The target was an acyl-CoA synthetase from Vibrio.

Target sequence: MKALITILCMFFAFTATAGERMVQNNKKLYSDTFASKEEAINAGFNMYDSLASANDNQLRWKLNPTGQSVVGHSMNVESAQVRVEEVPVSRGTVEYRAIVDVDFNYRVNEDGR

Starting nanobody, numbered sequentially along the chain: QVQLQESGGGLVQAGGSLRLSCTASGRTSSLKRMGWFRQAPGKEREFVATVLLLTGATDYADSVKGRFTISRDNAKNTVYLQMNSLKPEDTAVYYCAAGRNIRAGRESYYDYWGQGTQVTVSS

Predicted structure:
């Protein structure tokens, strides 16, 4: 009993001093709405291209992870999927917008607690 | 689970052209990006060109802009590198690379690599 508790404390202390941990997150990026589906598709492709070409600062701004001190150059996009949805704007009238559904990860510095 | 097969390398005179091809096989549905890197003898492997498979968006190293064109044929799981106005400094082993990541520019973004094809540009 006491030896097991000591081992747990040692393991916990070692993990608490690791310094960095991986965080998994998801965000949906939305375009403006458009009268035509083709415009929405093009907007979605432009958002996908912009996400793919973003530097670390731009990527951090676009995905805006909150709450933690993100380790520089650690942000990684795992997947991004483009889709288009209809948006009712009035009775009998729809517009279209793109959604880029982004799964991403990054490392954060432990807060020391 | 993905194999990449390059072809089209060879010997060409300066100012000439070559077209490289790379075909992906296996579990290709997860691929988001394909591209080309090159390694000259005694040098680090360097980025050459890349294409996003969904949109066709491309990017190039500054040293090849205006001379090289990457393209894709998604139906054949194939990308091409058209190399024009070749220079002796383009001599290298050219590697096809494919990744599940949409980001580019770093070797770590590419999960799969071909065996390489030699391009030699004589002066």
């Amino acid at each position: 009993m006491k030896a097991l508790i000591t081992i747990l404390c040692m393991f916990f202390a070692f993990t608490a001093t690791a310094g960095e941990r991986m965080v998994q997150n998801n965000k949906k990026l939305y375009s403006d709405t458009f009268a035509s589906k083709e415009e929405a598709i093009n907007a979605g492709f432009n958002m996908y291209d912009s996400l793919a070409s973003a530097n670390d600062n731009q990527l951090r701004w676009k995905l805006n992870p909150t709450g933690q001190s993100v380790v520089g150059h650690s942000m990684n996009v795992e997947s991004a999927q483009v889709r288009v949805e209809e948006v009712p704007v009035s009775r009998g009238t729809v517009e279209y917008r793109a959604i880029v559904d982004v799964d991403f990860n990054y490392r954060v510095n432990e807060d020391g607690r | 689970q993905v194999q990449l097969q390059e072809s089209g390398g060879g010997l060409v005179q300066a100012g000439g052209s070559l077209r490289l091809s790379c075909t992906a096989s296996g579990r290709t549905s997860s691929l988001k990006r394909m591209g080309w890197f090159r390694q000259a003898p005694g040098k680090e492997r360097e980025f050459v060109a890349t294409v996003l498979l969904l949109t066709g968006a491309t990017d190039y190293a500054d040293s090849v802009k205006g001379r090289f064109t990457i393209s894709r044929d998604n139906a054949k799981n194939t990308v091409y590198l058209q190399m024009n106005s070749l220079k002796p400094e383009d001599t290298a082993v050219y590697y096809c690379a494919a990744g599940r990541n949409i980001r580019a520019g770093r070797e770590s973004y590419y999960d799969y690599w071909g065996q390489g094809t030699q391009v030699t540009v004589s002066s």

Nothing here was measured in an experiment: all structures and effects on binding were computational predictions.

With L54I+R100K+Y109E, the binder was predicted to bind the target far less avidly than the starting design, which remained the baseline. In the binder's CDR2 loop, Leu54 had rested against target Phe45 and Tyr48, while Arg100 and Tyr109 in CDR3 had only grazed target Glu78 and Asn76, respectively. The mutant could not be placed reliably on the target. Isoleucine branches closer to the backbone than leucine and may have fitted the aromatic rings poorly, but its effect could not be separated from the others.

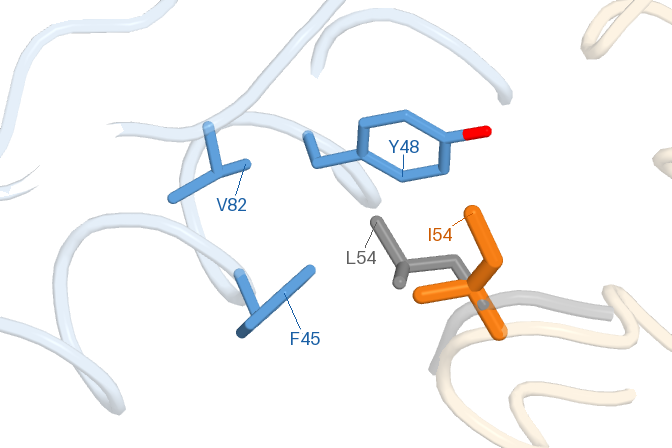
L54I beside target Phe45, Tyr48 and Val82, with the old side chain gray, the new one orange and target residues blue. Dashes in these pictures mark polar contacts in a single prediction; the discussion ignores those that don't recur across predictions.

Predicted affinity after A57H+N101R+A104I stood above that of the baseline, and all three mutations were carried forward. Binder Ala104 had hardly reached target Ala52, whereas Ile104 formed a hydrogen bond with it, backbone to backbone, and lay against target Ser53. Binder His57 kept alanine's contact with target Asp49, and position 101 traded a hydrogen bond to target Asn76 for glancing contact with Val77 and Glu78. Binder Arg103 also shifted, exchanging a hydrogen bond to the target backbone at Met75 for one at Leu51 and settling against Ala52. CDR3 perhaps sat better along the target helix, though no single mutation could take the credit.

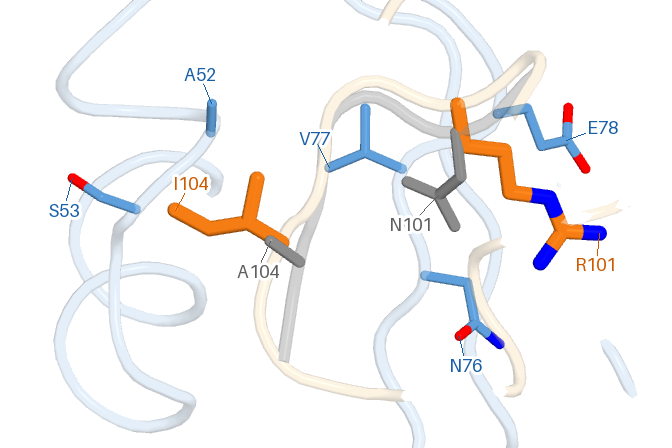
N101R and A104I with target Ala52, Ser53, Asn76, Val77 and Glu78.

The L54F+R101K+R103M mutant was expected to bind far less avidly than the new baseline. Binder Phe54 kept leucine's aromatic partners and also reached target Val82, while Lys101 stayed as peripheral as arginine had been. Binder Met103 lay against target Leu59 and Val77, but lacked arginine's hydrogen bonds to the backbone of target Leu51, Ala52 and Ala54. Losing those bonds plausibly cost more than the added nonpolar contact repaid.

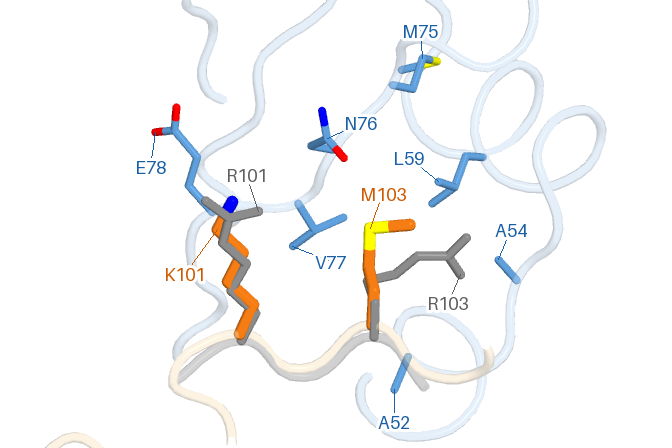
R103M and R101K with target Ala52, Ala54, Leu59, Val77 and Glu78.

With R103S+R106Q, the binder was modelled as holding the target much more weakly. Binder Ser103 found a hydrogen bond to the backbone of target Val77, but arginine's bonds to the helix end were gone, and binder Ile102 lost touch with target Leu51. New contacts from binder Asp59 to target Ser53 and from binder Arg101 to target Asn76 did not compensate. Binder position 106 had no persistent partner before or after, making the shortening of Arg103 the likelier cause.

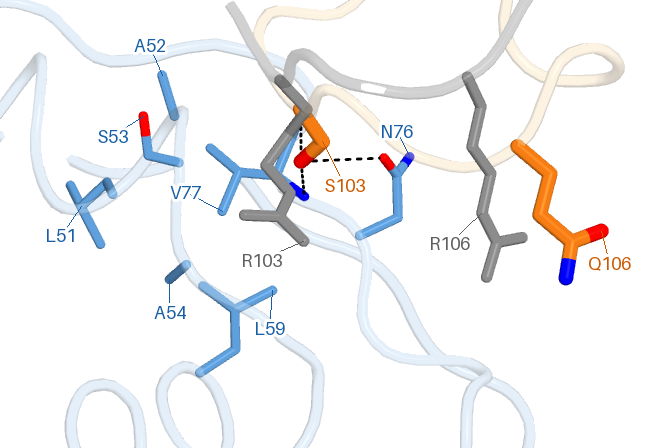
R103S and R106Q near target Leu51, Ala52, Ala54 and Val77.

Computed affinity after L52S+I102M stood about level with that of the baseline, which was retained. Binder Leu52 had nestled against target Tyr48, Asp49 and Ala52, whereas the smaller serine only brushed Tyr48 and Asp49. Binder Met102 preserved isoleucine's contacts with target Tyr48, Leu51 and Ala52 and added Val77, and binder Ile104 gained packing against target Ala52. Gains in CDR3 may have offset a loss in CDR2, or both mutations may have mattered little.

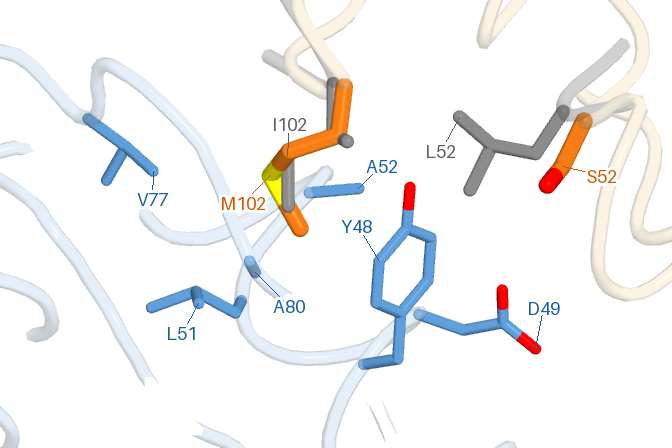
I102M and L52S among target Tyr48, Asp49, Leu51, Ala52 and Val77.

The I102E+R103M+I104T mutant was predicted to bind far less avidly than the baseline. No dependable model of the complex emerged, so only the old contacts offered clues. The binder's glutamate would have brought a charge against target Tyr48, Leu51 and Ala52, a largely nonpolar patch, and its methionine could not have supplied arginine's hydrogen bonds.

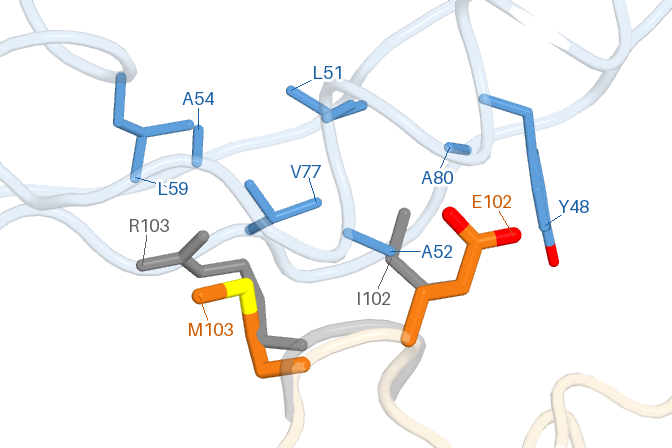
R103M and I102E laid onto the baseline pose, with target Tyr48, Leu51, Ala52 and Ala54.

With L54Y+T55I, the binder was expected to bind much less tightly, and its position on the target became uncertain. Both original residues had leaned on target Phe45 and Tyr48, and binder Thr55 had also hydrogen-bonded to target Asp49. Isoleucine has threonine's branching without its hydroxyl, so that bond was no longer possible. The bulkier tyrosine may have added crowding.

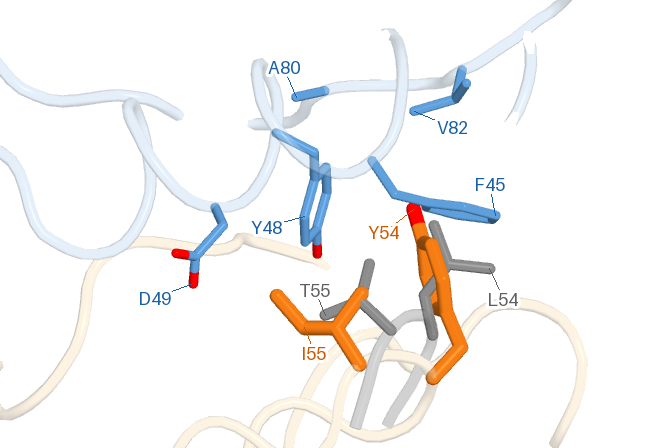
T55I and L54Y beside target Phe45, Tyr48 and Asp49.

Modelled affinity after L52E+T55V fell far below that of the baseline, with no convincing bound arrangement. Both mutations concerned target Asp49. Valine removed the binder hydroxyl that had bonded to it, and glutamate put a like charge where binder Leu52 had touched it. Either could have been damaging.

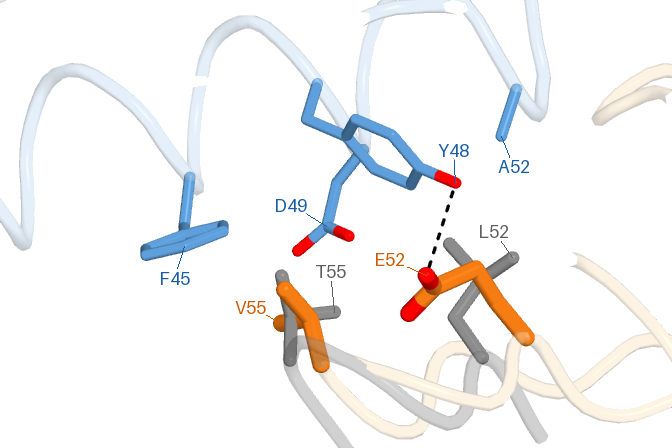
T55V and L52E with target Phe45, Tyr48, Asp49 and Ala52.

The I102P mutant was computed to bind far less avidly than the baseline and could not be positioned with confidence. Binder Ile102 had covered target Tyr48, Leu51 and Ala52. Proline has a shorter reach and restricts the backbone, so in this particular sequence it may have kept CDR3 from taking a suitable shape.

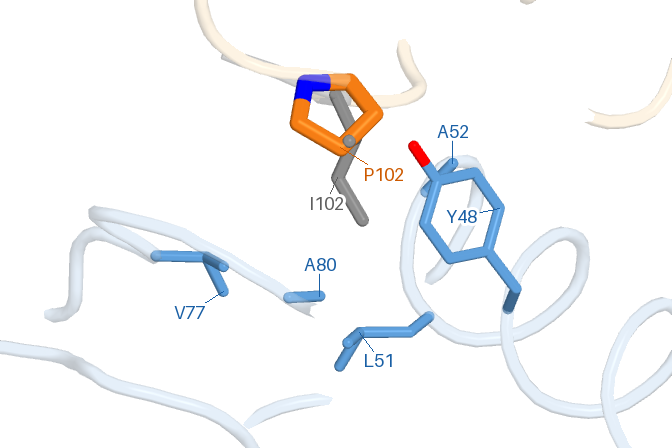
I102P laid onto the baseline pose, with target Tyr48, Leu51, Ala52 and Val77.

With L52F+I102V, predicted binding was much weaker, and the mutant's contacts could not be established. Binder Leu52 and Ile102 had both met target Tyr48 and Ala52, approaching from different loops. Enlarging one while trimming the other may have spoiled their shared fit, even though both stayed hydrophobic.

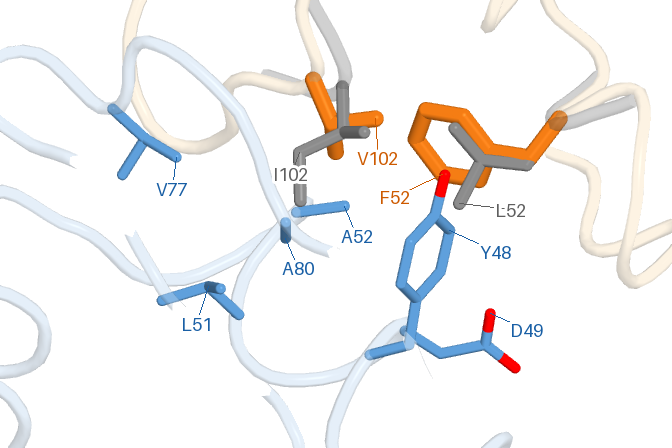
I102V and L52F superimposed on the baseline pose, with target Tyr48, Asp49, Leu51 and Ala52.

Expected affinity after L52Y+L54Q+R103Y stood far below that of the baseline, and no trustworthy complex was obtained. The binder's leucines, which had lain along the target helix around Tyr48, became a bulky ring and a polar amide. Tyrosine's hydroxyl was also unlikely to reproduce the hydrogen bonds from binder Arg103 to the target backbone. The loss could not be apportioned among the three.

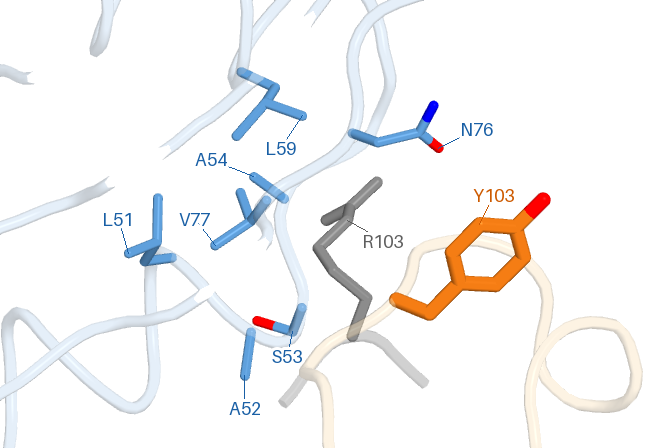
R103Y laid onto the baseline pose, near target Leu51, Ala52, Ala54 and Val77.

The K32Q mutant was predicted to bind less avidly than the baseline. In CDR1, binder Lys32 had only skimmed target Tyr48, whereas glutamine hydrogen-bonded to target Tyr48 and the Ala80 backbone and rested on Ser79. Binder Leu54 also reached target Val82. However, binder Arg103 lost its hydrogen bond to target Leu51 and its packing against Ala52. A local gain may thus have been outweighed by a disturbance elsewhere in the interface.

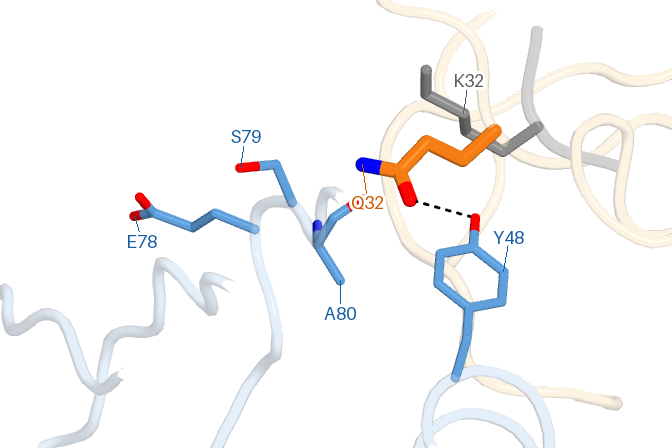
K32Q with target Tyr48, Glu78, Ser79 and Ala80.

With R33T, the binder was predicted to bind more avidly, and this mutant became the baseline. Neither arginine nor threonine at this CDR1 position kept up any contact with the target, although binder Arg101 now lay against target Glu78. The contacts did not directly explain the improvement; an indirect effect on loop shape was one possibility.

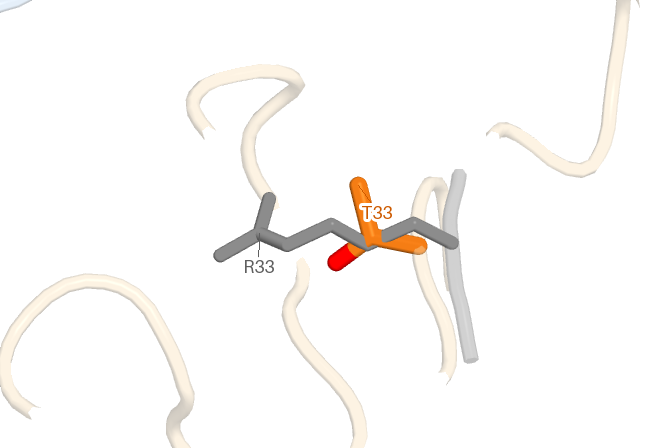
R33T, with no target residue near enough to be drawn.

Computed affinity after L54Q+T55V+R103K stood far below that of the new baseline, and the binding geometry was unresolved. The binder's glutamine put a polar group where leucine had faced target Phe45 and Tyr48, and its valine could not hydrogen-bond to target Asp49. Lysine kept the charge of binder Arg103 but lacked the broad guanidinium group that can bridge neighboring backbone carbonyls.

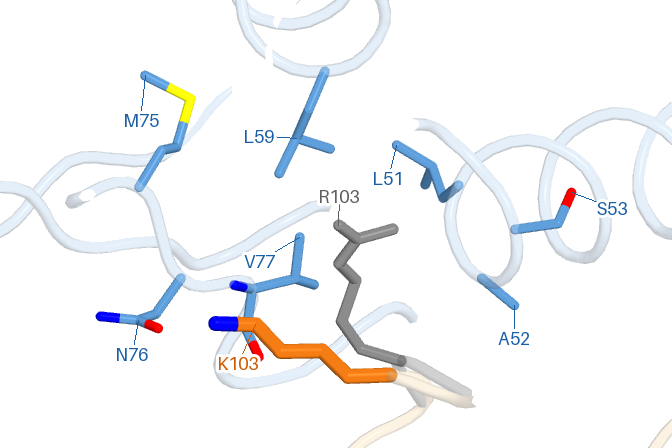
R103K superimposed on the baseline pose, with target Leu51, Ala52, Met75 and Val77.

The R101T+I102L+R103Y mutant was expected to bind far less avidly than the baseline and had no well-defined placement. In this stretch of the binder, Arg101 had touched target Glu78, Ile102 had covered the patch from target Tyr48 to Val77, and Arg103 had gripped the helix end. Losing that grip was a plausible cause, though the other mutations may have contributed.

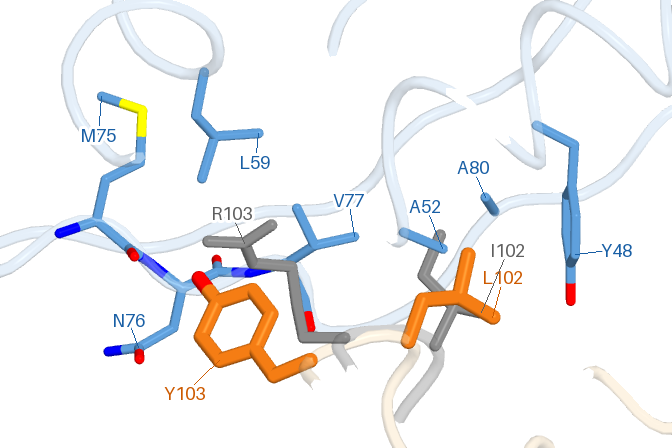
R103Y and I102L laid onto the baseline pose, with target Tyr48, Ala52, Leu59 and Val77.

With G56D+I102P, the binder was modelled as binding more avidly, and both mutations entered the baseline. Binder Pro102 kept contact with target Tyr48 and Val77, gave up Leu51 and Ala52, and reached Ser79 on the strand. Binder position 56 had no lasting target contact as either glycine or aspartate. Proline alone had been strongly unfavorable earlier, but it now had Thr33 and Asp56 with it in the binder. Either or both may have helped the loops accommodate it.

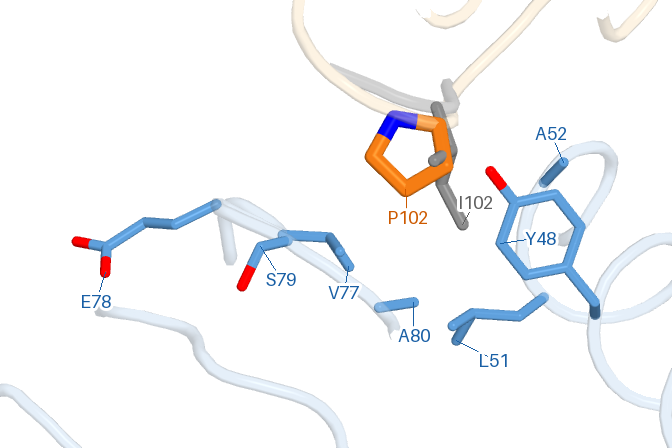
I102P among target Tyr48, Leu51, Ala52, Val77 and Ser79.

Predicted affinity after R101I+R103S dropped far below that of this baseline. Binder Ser103 scarcely reached target Ala52 and made none of arginine's hydrogen bonds. Binder position 101 switched from target Glu78 to Val77, while binder Pro102 lost target Val77 and Ser79. A new hydrogen bond from binder Tyr109 to target Asn76 apparently could not make up for the loosened CDR3.

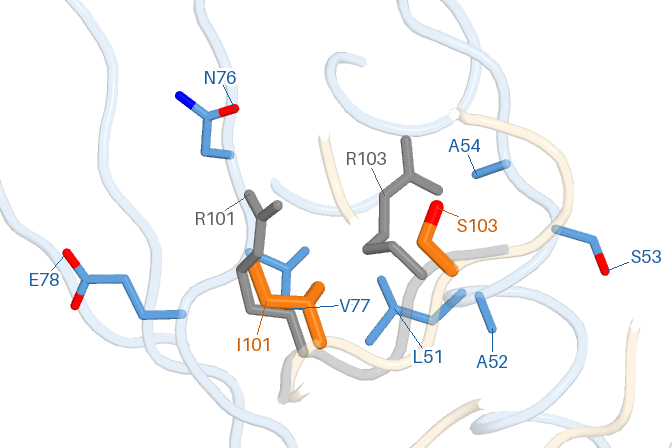
R103S and R101I with target Ala52, Asn76, Val77 and Glu78.

The L52E mutant was computed to bind far less avidly than the baseline and yielded no reliable complex. Here the mutation stood alone, so the loss belonged to it. Binder Leu52 had sat against target Tyr48, Asp49 and Ala52. Since serine had been tolerated there alongside I102M, burying a negative charge beside target Asp49 seemed a better explanation than the loss of leucine itself.

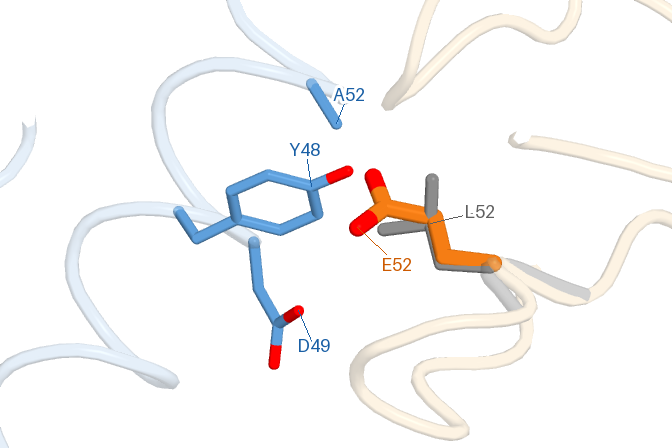
L52E superimposed on the baseline pose, with target Tyr48, Asp49 and Ala52.

With R101H+R103I, the binder was predicted to bind much less avidly, and where it would sit was unclear. Isoleucine's side chain could not replace the hydrogen bonds from binder Arg103 to target Leu51, Ala52 and Ala54. Histidine, being mostly neutral, would also have offered less attraction to target Glu78.

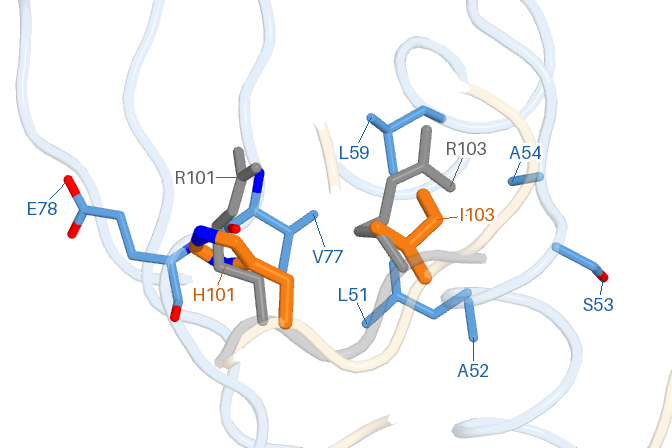
R103I and R101H laid onto the baseline pose, with target Leu51, Ala52, Ala54 and Glu78.

The best design overall carried R33T+G56D+A57H+N101R+I102P+A104I. Its predicted binding was far stronger than that of the starting nanobody, and its interface was modelled with confidence.

Final sequence: QVQLQESGGGLVQAGGSLRLSCTASGRTSSLKTMGWFRQAPGKEREFVATVLLLTDHTDYADSVKGRFTISRDNAKNTVYLQMNSLKPEDTAVYYCAAGRRPRIGRESYYDYWGQGTQVTVSS

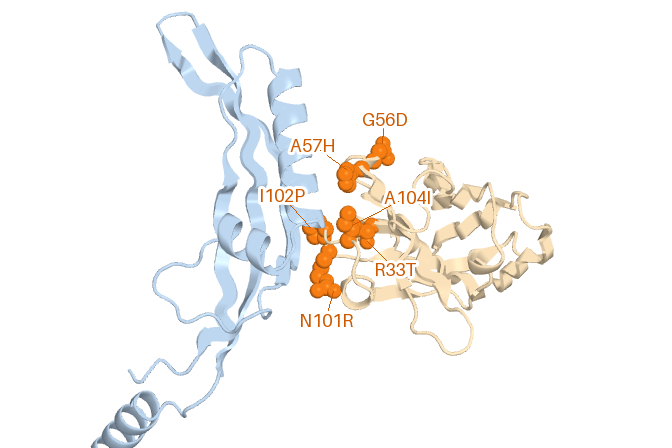
The whole final complex, with the target pale blue, the binder pale orange and side chains that differ from the start as orange spheres.

Taken together, the predictions favored a binder that covered the target helix around Phe45, Tyr48 and Ala52, reached the neighboring strand, and hydrogen-bonded to the backbone where the helix ended. Arginine at binder position 103 appeared central to that last task. Every mutant that replaced it fared far worse, although each also carried other mutations. Around it in CDR3, the favored set was Arg101 against target Glu78, a nonpolar residue at 102 against target Tyr48 and Val77, and Ile104 along target Ala52 and Ser53. Isoleucine, methionine and proline each served at 102 in some sequence, with proline clearly dependent on context. Binder Arg106 formed a salt bridge with target Asp56 in the starting and final complexes, but not consistently in between.

In the binder's CDR2, the predictions favored leucines at 52 and 54 against the helix, Thr55 with its hydroxyl available to target Asp49, and His57 alongside. Away from direct contact, binder Thr33 helped on its own, while binder Asp56 was favored only as part of a pair. The predictions argued against an acid at binder position 52, against glutamine at 32 despite its added contacts, and against combinations that replaced Leu54, put a charge at 102, or removed the hydrogen-bonding groups of Thr55 or Arg103.